Student: The target is a nuclear transport factor 2 family protein from Sphingomonadales: MTNLTEFAQQWIDDWNSHVLERVLDHYSEDAEFRSPFAEKRTGNGIVKGKAALRNSWGPAFALRPNLKFTLKNCFVGHRTLAIHYSDELGREVIETLVFDENGKATFGSGCYA

The starting binder is an antibody Fv: VH: QVQLQESGPGLVKPSETLSLTCSVSGGSPGDYYQTWIRQPPGKGLEWVGYISHDESTNYNPSLKSRITISVAPSKNHFSLELTSMTAADTAVYYCARVEILMYVKEAYWGQGTLVTVSS VL: DIVMTQSPVSLPVTPGEPASISCNSSQSLLVPHNINLLDWYLQKPGQSPKLMIYLASYRVFGVPDRFSGSGSGTDFTLKISRVEAEDVGVYYCMQSLGGIFTFGPGTRVDIK

Here is the predicted structure of the unmutated complex.
Amino acid sequence: MTNLTEFAQQWIDDWNSHVLERVLDHYSEDAEFRSPFAEKRTGNGIVKGKAALRNSWGPAFALRPNLKFTLKNCFVGHRTLAIHYSDELGREVIETLVFDENGKATFGSGCYA
Amino acid sequence: QVQLQESGPGLVKPSETLSLTCSVSGGSPGDYYQTWIRQPPGKGLEWVGYISHDESTNYNPSLKSRITISVAPSKNHFSLELTSMTAADTAVYYCARVEILMYVKEAYWGQGTLVTVSS
Amino acid sequence: DIVMTQSPVSLPVTPGEPASISCNSSQSLLVPHNINLLDWYLQKPGQSPKLMIYLASYRVFGVPDRFSGSGSGTDFTLKISRVEAEDVGVYYCMQSLGGIFTFGPGTRVDIK
Repeated sequence: MTNLTEFAQQWIDDWNSHVLERVLDHYSEDAEFRSPFAEKRTGNGIVKGKAALRNSWGPAFALRPNLKFTLKNCFVGHRTLAIHYSDELGREVIETLVFDENGKATFGSGCYA
Repeated sequence: QVQLQESGPGLVKPSETLSLTCSVSGGSPGDYYQTWIRQPPGKGLEWVGYISHDESTNYNPSLKSRITISVAPSKNHFSLELTSMTAADTAVYYCARVEILMYVKEAYWGQGTLVTVSS
Repeated sequence: DIVMTQSPVSLPVTPGEPASISCNSSQSLLVPHNINLLDWYLQKPGQSPKLMIYLASYRVFGVPDRFSGSGSGTDFTLKISRVEAEDVGVYYCMQSLGGIFTFGPGTRVDIK
């Protein structure tokens, strides 16, 4: 990963493509993701592994066919990126990603207004 | 914690308009739709129509000319009007709210109210 | 117009044994990303319907894992791996293609 600001826009573009595998390609096989929506779906807000993540996010595009994220800003740290975006309903989100040395996200956390 | 409750007349005369209201408390903002479903005694479920969070509507094509679904400005209740009632419209009428929370779908139902069309 | 059918109409079951309910749609319910617009509802005696499974295979939180949904296109199945007494009621599939909803006619599950 050579430019996390460019990654932020690519991550948004991949979500907006509605092709789940384009999103998942950014994540390591052992990635951990945290979300209050994961908790609401399963009773456990921590999703471990790319296979579990695929299953967790699978319904998104069918349930929200007009899903569209708009990048607002991003903040860069050490192998860490915070993406500030809004969705098509105006909901504000901070997505935090932590990367390994190969540029794959090993950790993600969705935080909502 | 989402709660829905139907209210309205239990008896409607033939050719008159049914007017039902569903009160809604505890719902999440965002993407949702609020729907009416009916069930004639001893029979299956029939979808009547819905109104979405953006107030767009979709109606059962077989009933479409007779249906109006609307939401109060406060958004704490939504209503069904069904015109030209006949005996075939006798049913338990349910209101429901379906919420979409990113990749999660949840549905909440009222208890239902029996509407009888007198002969 | 999409026609939904279910079989069997009535399914007597013995507690502890598996059960299987079929739902068929006159048109494919498959949409992009291998997702099927088919939901399953249970209406227990004297109660309002409850959503059990959405998009053919995704269980609603709190629904026991003995319930599973499968199928694609026009043919769908709801399975109960070990039936319990509280599982009695009428099971309905529902399609939502194009924002127009159609329920199947229902399958009544009763204890033998």

Where do they meet?

Tutor: At a largely helical site, where Trp15, Phe37, Trp57 and Leu63 offer hydrophobic surface alongside Lys40, Arg41 and Arg64. CDR-H3 reaches the aromatic residues, with the light chain's loops flanking it. H: and L: mark the binder's heavy and light chains, target residues have no prefix, and each chain is numbered sequentially. Every structure and outcome here is computed, not measured. Each mutant is made from, and compared with, the best design so far, called the reference.

Student: H:Ile100 rests against Leu63 and Arg64, L:Tyr58 against Arg41 and Pro59, and L:Phe61 against Arg41, Thr42 and Gly43. Would H:Ile100Val, L:Tyr58Lys and L:Phe61Leu strengthen the grip?

Tutor: No, the predicted grip weakens, and no reliable binding position emerges. Lost packing surface may be responsible, but the substitutions can't be judged separately.

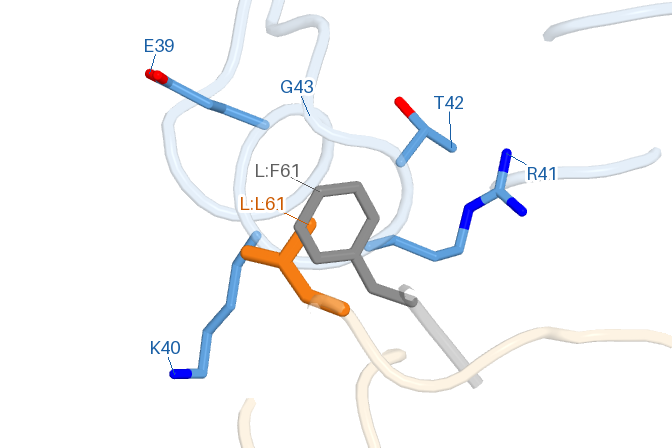
L:Phe61Leu beside Arg41, Thr42 and Gly43, with the old side chain gray, the new one orange and target residues blue. In every panel, a dashed line is a polar contact in that particular model; the text counts only contacts that most of the models share.

Student: H:Val104 touches Phe37 and Arg41, while L:Pro32 has no stable contact. L:His33 hydrogen-bonds to the His18 backbone and touches Val19 and Phe61. Are H:Val104Thr, L:Pro32Gly and L:His33Asn bad news?

Tutor: No, good news: predicted binding rises greatly, and this becomes the reference. H:Thr104 keeps Arg41, and L:Asn33 bonds to the backbones of His18 and Leu20. H:Tyr103 switches its hydrogen bond from Ser35 to Trp57. An amide suits exposed backbone, and glycine may help the loop place it, though no substitution earns sole credit.

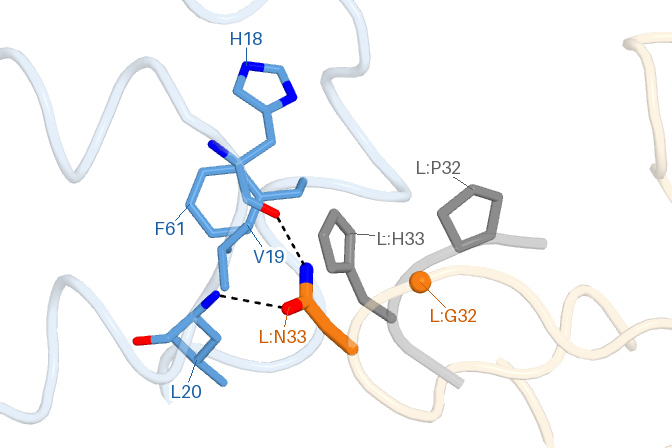
L:His33Asn and L:Pro32Gly near His18, Val19, Leu20 and Phe61.

Student: H:Lys105 lies against Leu63. What is the net effect of H:Lys105Leu?

Tutor: A large predicted loss, leaving no dependable pose. Leucine looks a natural partner for Leu63, so that contact doesn't explain it. Perhaps the loop needs lysine's charge or flexibility.

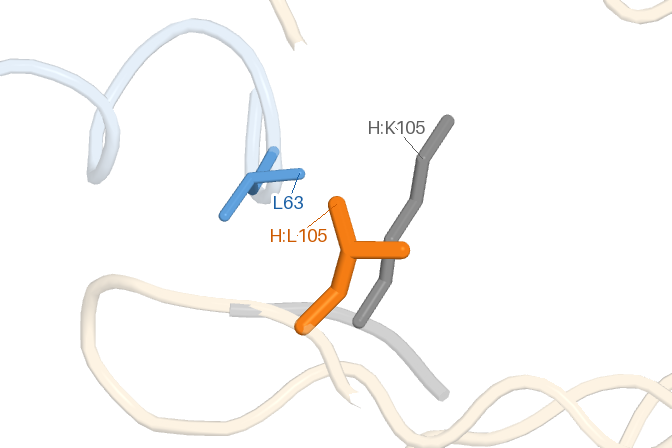
H:Lys105Leu beside Leu63.

Student: H:Leu101 contacts Lys40, and L:Phe61 covers Thr42 and Gly43. Would H:Leu101Met with L:Phe61Gly tighten the hold?

Tutor: No, the modelled hold loosens. The methionine settles against Phe37, while the glycine only grazes Arg41. Removing the ring over Thr42 and Gly43 is a plausible cost, though the methionine could contribute.

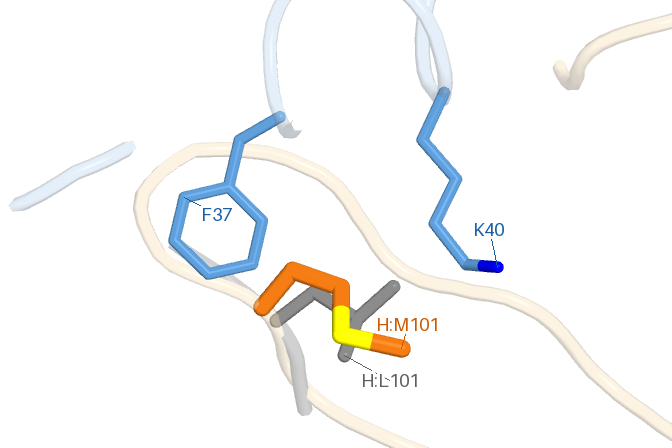
H:Leu101Met near Phe37 and Lys40.

Student: Is H:Ile100Lys bad news, given the isoleucine's contacts with Leu63 and Arg64?

Tutor: No, the prediction is about neutral, so the reference stays. Lysine still touches Leu63 and hydrogen-bonds to its backbone. That may offset losing the Arg64 contact and H:Tyr103's packing against Ala38.

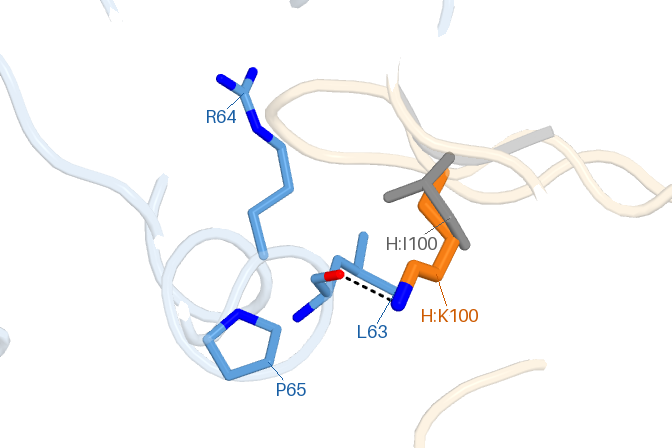
H:Ile100Lys near Leu63, Arg64 and Pro65.

Student: H:Asp31 touches Leu89, close to the like-charged Glu88. L:Asn33 bonds to His18 and Leu20, and L:Phe61 covers Thr42 and Gly43. What is the net effect of H:Asp31Leu, L:Asn33Trp and L:Phe61Gln?

Tutor: A net loss in computed binding. The leucine meets Arg64 and Leu89, and the glutamine moves to Lys40. The tryptophan keeps the His18 bond and reaches Phe61 and Ala62, but gives up Leu20. The lost contacts may outweigh any relief from charge repulsion.

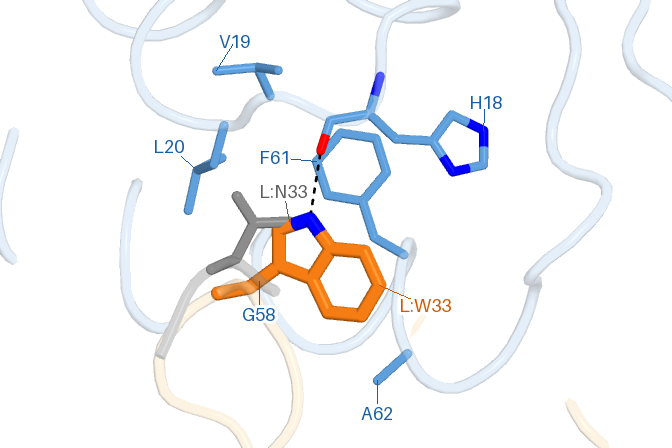
L:Asn33Trp among His18, Leu20, Phe61 and Ala62.

Student: H:Thr104 sits against Arg41. Would H:Thr104Asn strengthen binding?

Tutor: No, predicted binding weakens sharply. Asparagine still touches Arg41, but H:Tyr103 loses its Trp57 bond and L:Asn33 its packing against Leu20. Threonine's compact, branched shape may position the loop in a way that polarity alone cannot.

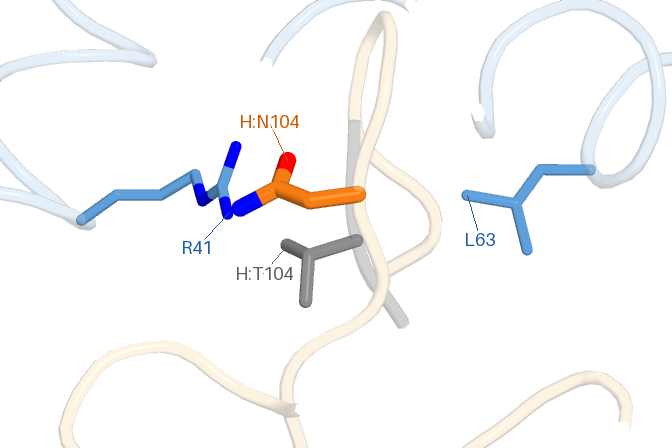
H:Thr104Asn near Arg41 and Leu63.

Student: H:Leu101 touches Lys40. H:Tyr103 nestles among Phe33, Phe37, Ala38, Trp57 and Ala60, hydrogen-bonding to Trp57. Are H:Leu101Lys and H:Tyr103Asn bad news?

Tutor: Yes, modelled binding suffers. The lysine only brushes Phe37 and Arg64, and the asparagine bonds to Ser56 without replacing the ring's packing. The hydrophobic pocket is probably underfilled, and added positive charge near Lys40 and Arg64 may also hurt.

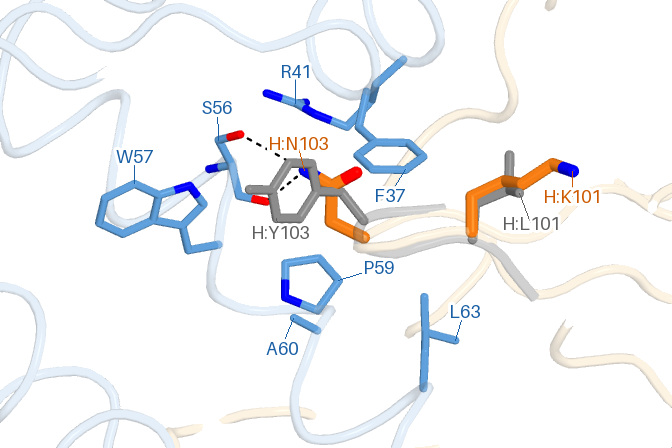
H:Tyr103Asn and H:Leu101Lys near Phe37, Arg41, Ser56, Trp57 and Ala60.

Student: Neither H:Ala107 nor L:Val60 consistently touches the target. What is the net effect of H:Ala107Val with L:Val60Ile?

Tutor: A predicted gain, and both enter the reference. Neither new residue makes a stable contact, although L:Tyr54 now reaches Leu63. The contacts explain little; the larger side chains might brace the loops from within the antibody.

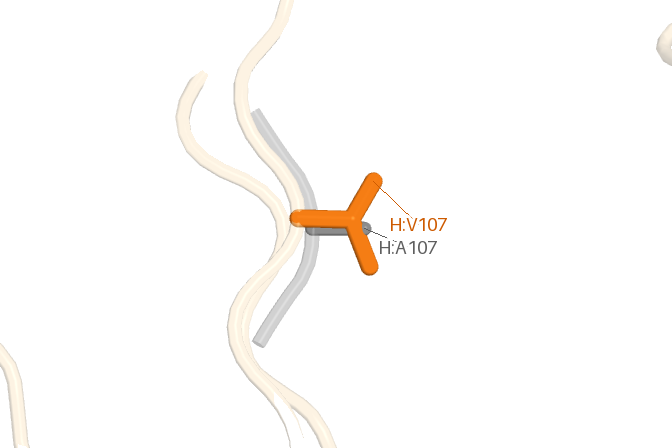
H:Ala107Val, with no target residue close enough to draw.

Student: H:Met102 fits against Trp15, Phe37, Arg64 and Leu67, and L:Tyr58 against Arg41, Asn55 and Pro59. Would H:Met102Trp with L:Tyr58Leu improve the grip?

Tutor: No, the computed grip is far weaker. The tryptophan reaches Phe69 and bonds to Tyr112, but loses Trp15 and Leu67. The leucine keeps only Pro59, and L:Tyr54 loses Pro59 and Leu63. Flexible methionine may fit where a rigid ring cannot, though either substitution could be responsible.

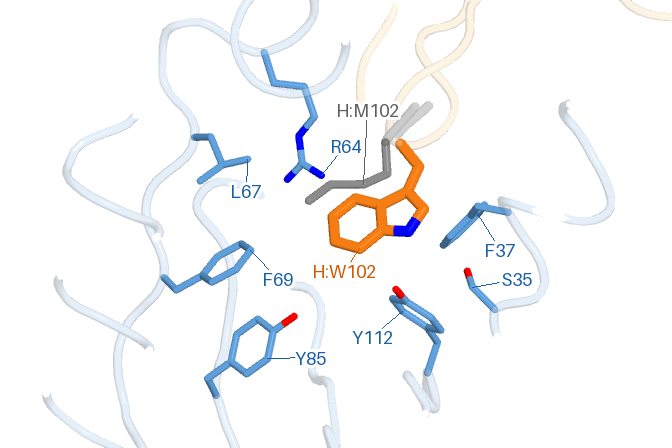
H:Met102Trp among Phe37, Arg64, Leu67, Phe69 and Tyr112.

Student: H:Gly30 grazes Leu89, H:Asp31 rests on it, and L:Leu37 skims Ala62. Are H:Gly30Ser, H:Asp31Trp and L:Leu37Lys bad news?

Tutor: Yes, binding is expected to suffer. The serine and tryptophan make only glancing contact around Leu89. The lysine bonds to the Ala62 backbone and H:Tyr32 to Glu88, but H:Met102 loses Leu67 and H:Tyr103 loses Phe33. Gains at the rim seem to come at the centre's expense.

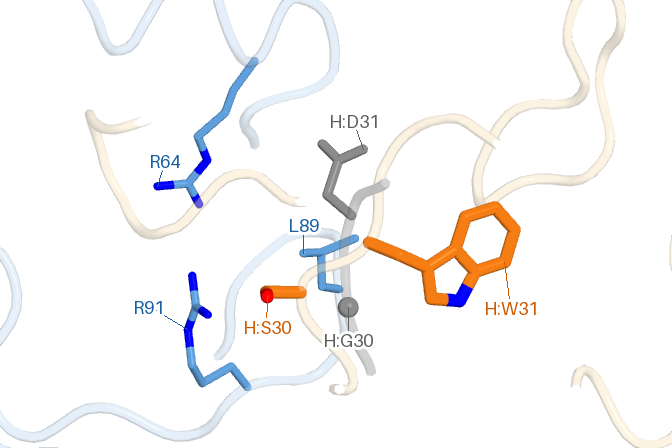
H:Asp31Trp and H:Gly30Ser near Arg64, Leu89 and Arg91.

Student: H:His53 hardly reaches Leu89, and H:Thr104 touches Arg41. What is the net effect of H:His53Tyr with H:Thr104Val?

Tutor: A loss in predicted binding. The tyrosine packs against Leu89, the valine regains Phe37, and H:Glu106 forms a salt bridge with Lys40. Yet H:Met102 again loses Leu67, and H:Tyr103 loses Phe33. Replacing threonine's hydroxyl with a methyl may reseat the loop, though that change isn't isolated here.

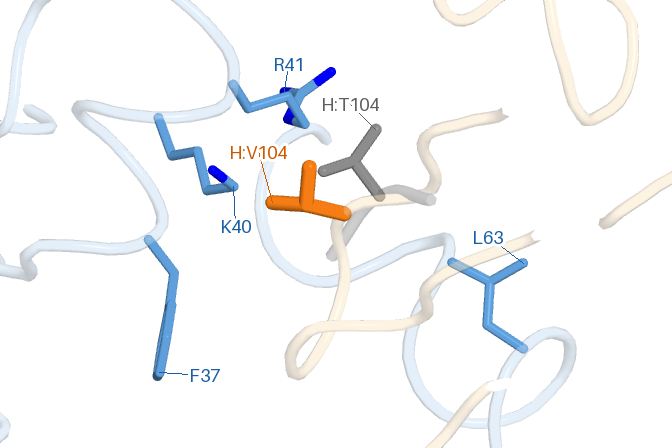
H:Thr104Val near Phe37, Lys40, Arg41 and Leu63.

Student: H:Ile100 still rests against Leu63 and Arg64. Would H:Ile100Arg strengthen the hold?

Tutor: Yes, the predicted hold strengthens, making this the reference. Arginine bonds to the Leu63 backbone, H:Thr104 gains Lys40, and L:Tyr58 bonds to the Asn55 backbone. Lysine makes the Leu63 bond too, without benefit in an earlier reference, so arginine's reach or bonding geometry may matter more than charge.

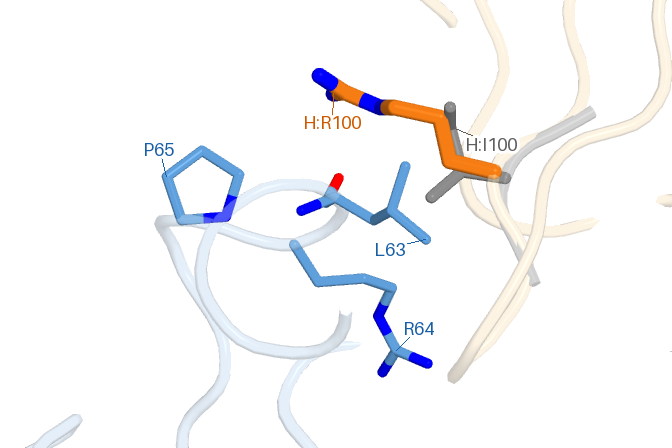
H:Ile100Arg near Leu63, Arg64 and Pro65.

Student: H:Thr104 now touches Lys40 and Arg41. Is H:Thr104Ile bad news?

Tutor: Yes, computed binding suffers badly. Isoleucine keeps those neighbours and adds Phe37, but H:Tyr103 trades packing against Phe33 and Ala38 for bonds to Ser35 and the Ala38 backbone. Taken with asparagine and valine, this suggests that threonine's shape and hydroxyl together help seat the adjacent tyrosine.

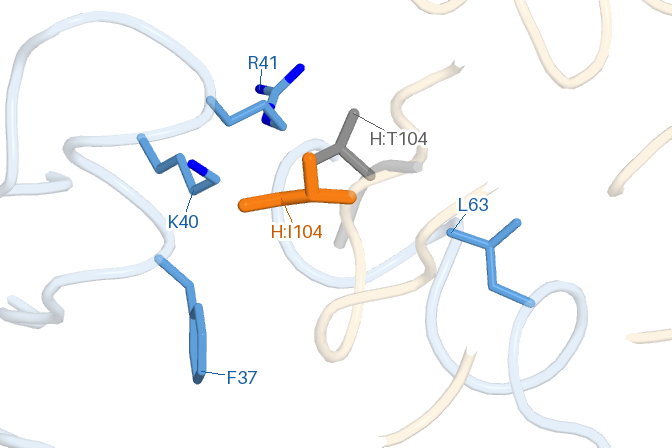
H:Thr104Ile near Phe37, Lys40, Arg41 and Leu63.

Student: H:Tyr103 occupies its pocket by Phe33, Phe37 and Trp57, while L:Tyr58 bonds to Asn55 and touches Pro59. What is the net effect of H:Tyr103Arg with L:Tyr58Arg?

Tutor: A large predicted loss, with no trustworthy pose from which to read contacts. Arginines probably replace the aromatic packing poorly, especially near the positive Lys40 and Arg41.

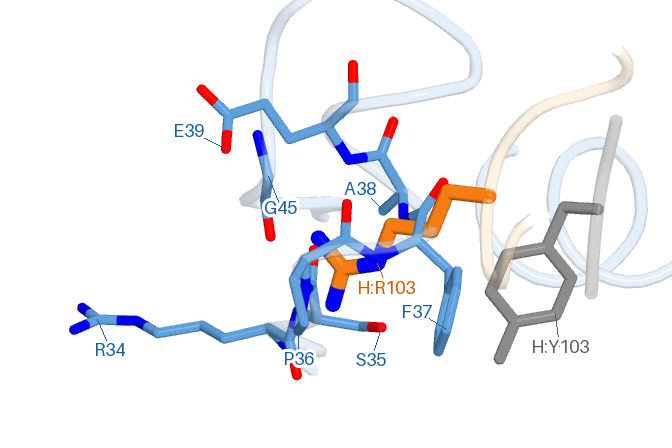
H:Tyr103Arg overlaid on the reference pose, near Ser35, Phe37 and Ala38.

Student: H:Arg100 bonds to Leu63, H:Tyr103 fills that same pocket, and L:Phe61 covers Thr42 and Gly43. Would H:Arg100Met, H:Tyr103Glu and L:Phe61Pro tighten the grip?

Tutor: No, the modelled grip weakens greatly. The methionine touches Leu63 without the bond, and the proline contacts Arg41. The glutamate touches Phe37, bonds to Ser56 and forms a salt bridge with Arg41. That probably cannot repay putting charge where the ring sat, though the other substitutions may share the cost.

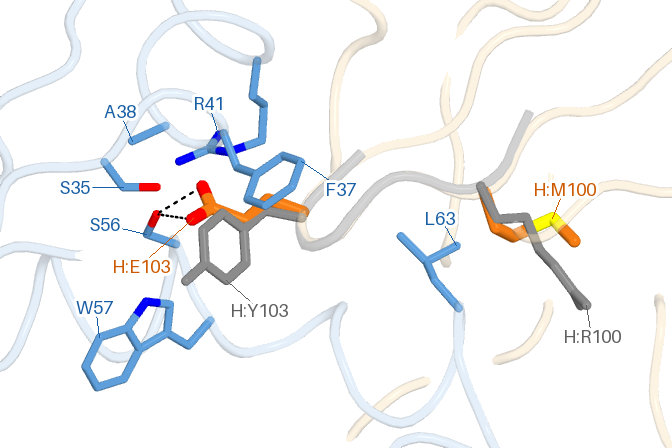
H:Tyr103Glu and H:Arg100Met near Phe37, Arg41, Ser56, Trp57 and Leu63.

Student: L:Asn33 bonds to the His18 and Leu20 backbones, and L:Leu55 lies against Pro59 and Ala62. Are L:Asn33Tyr and L:Leu55Arg bad news?

Tutor: Yes, predicted binding falls steeply, and the binder's placement becomes uncertain. Tyrosine may be unable to copy the amide's bonds, while arginine brings charge to a nonpolar patch.

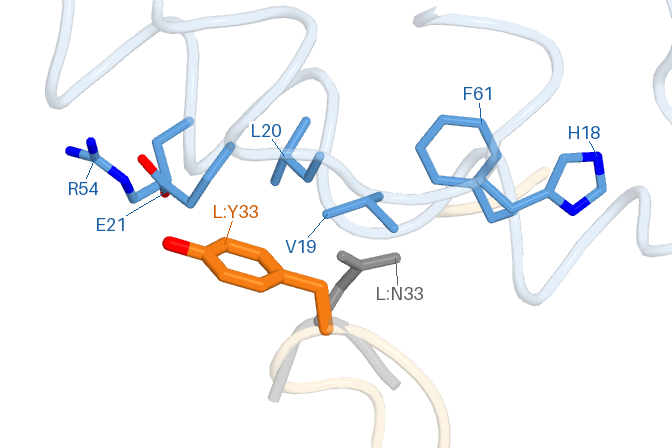
L:Asn33Tyr overlaid on the reference pose, near His18, Val19 and Leu20.

Student: Which design comes out best overall?

Tutor: The one carrying H:Ile100Arg, H:Val104Thr, H:Ala107Val, L:Pro32Gly, L:His33Asn and L:Val60Ile. It has a confidently modelled interface and is predicted to bind far better than the start: VH: QVQLQESGPGLVKPSETLSLTCSVSGGSPGDYYQTWIRQPPGKGLEWVGYISHDESTNYNPSLKSRITISVAPSKNHFSLELTSMTAADTAVYYCARVERLMYTKEVYWGQGTLVTVSS VL: DIVMTQSPVSLPVTPGEPASISCNSSQSLLVGNNINLLDWYLQKPGQSPKLMIYLASYRIFGVPDRFSGSGSGTDFTLKISRVEAEDVGVYYCMQSLGGIFTFGPGTRVDIK

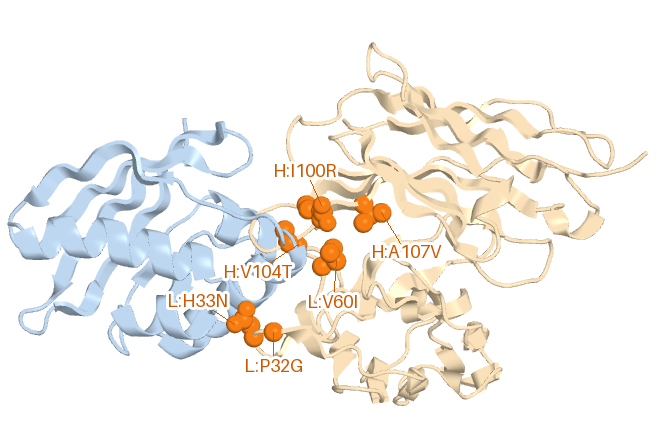
The whole final complex, with the target pale blue, the binder pale orange and side chains that differ from the start as orange spheres.

Student: So what does this target want from a binder?

Tutor: The predictions favor a CDR-H3 with a hydrophobic centre: flexible H:Met102 against Trp15, Phe37 and Leu67, aromatic H:Tyr103 packed among Phe33, Phe37 and Trp57, and H:Leu101 alongside. Single substitutions give the clearest evidence for their neighbours, favoring arginine at H:100 by the Leu63 backbone, threonine at H:104 by Lys40 and Arg41, and lysine over leucine at H:105.

In the light chain, where the evidence comes from combined substitutions, they favor a small amide at L:33 for the His18 and Leu20 backbones, leucine at L:55 over Pro59 and Ala62, and aromatic rings at L:58 and L:61. The pair H:Val107 and L:Ile60 appears to help indirectly.

They argue against charged or small polar replacements for H:Tyr103, and against asparagine or a purely hydrophobic side chain at H:104. A new hydrogen bond or salt bridge is no guarantee of better predicted binding when the central packing gives way.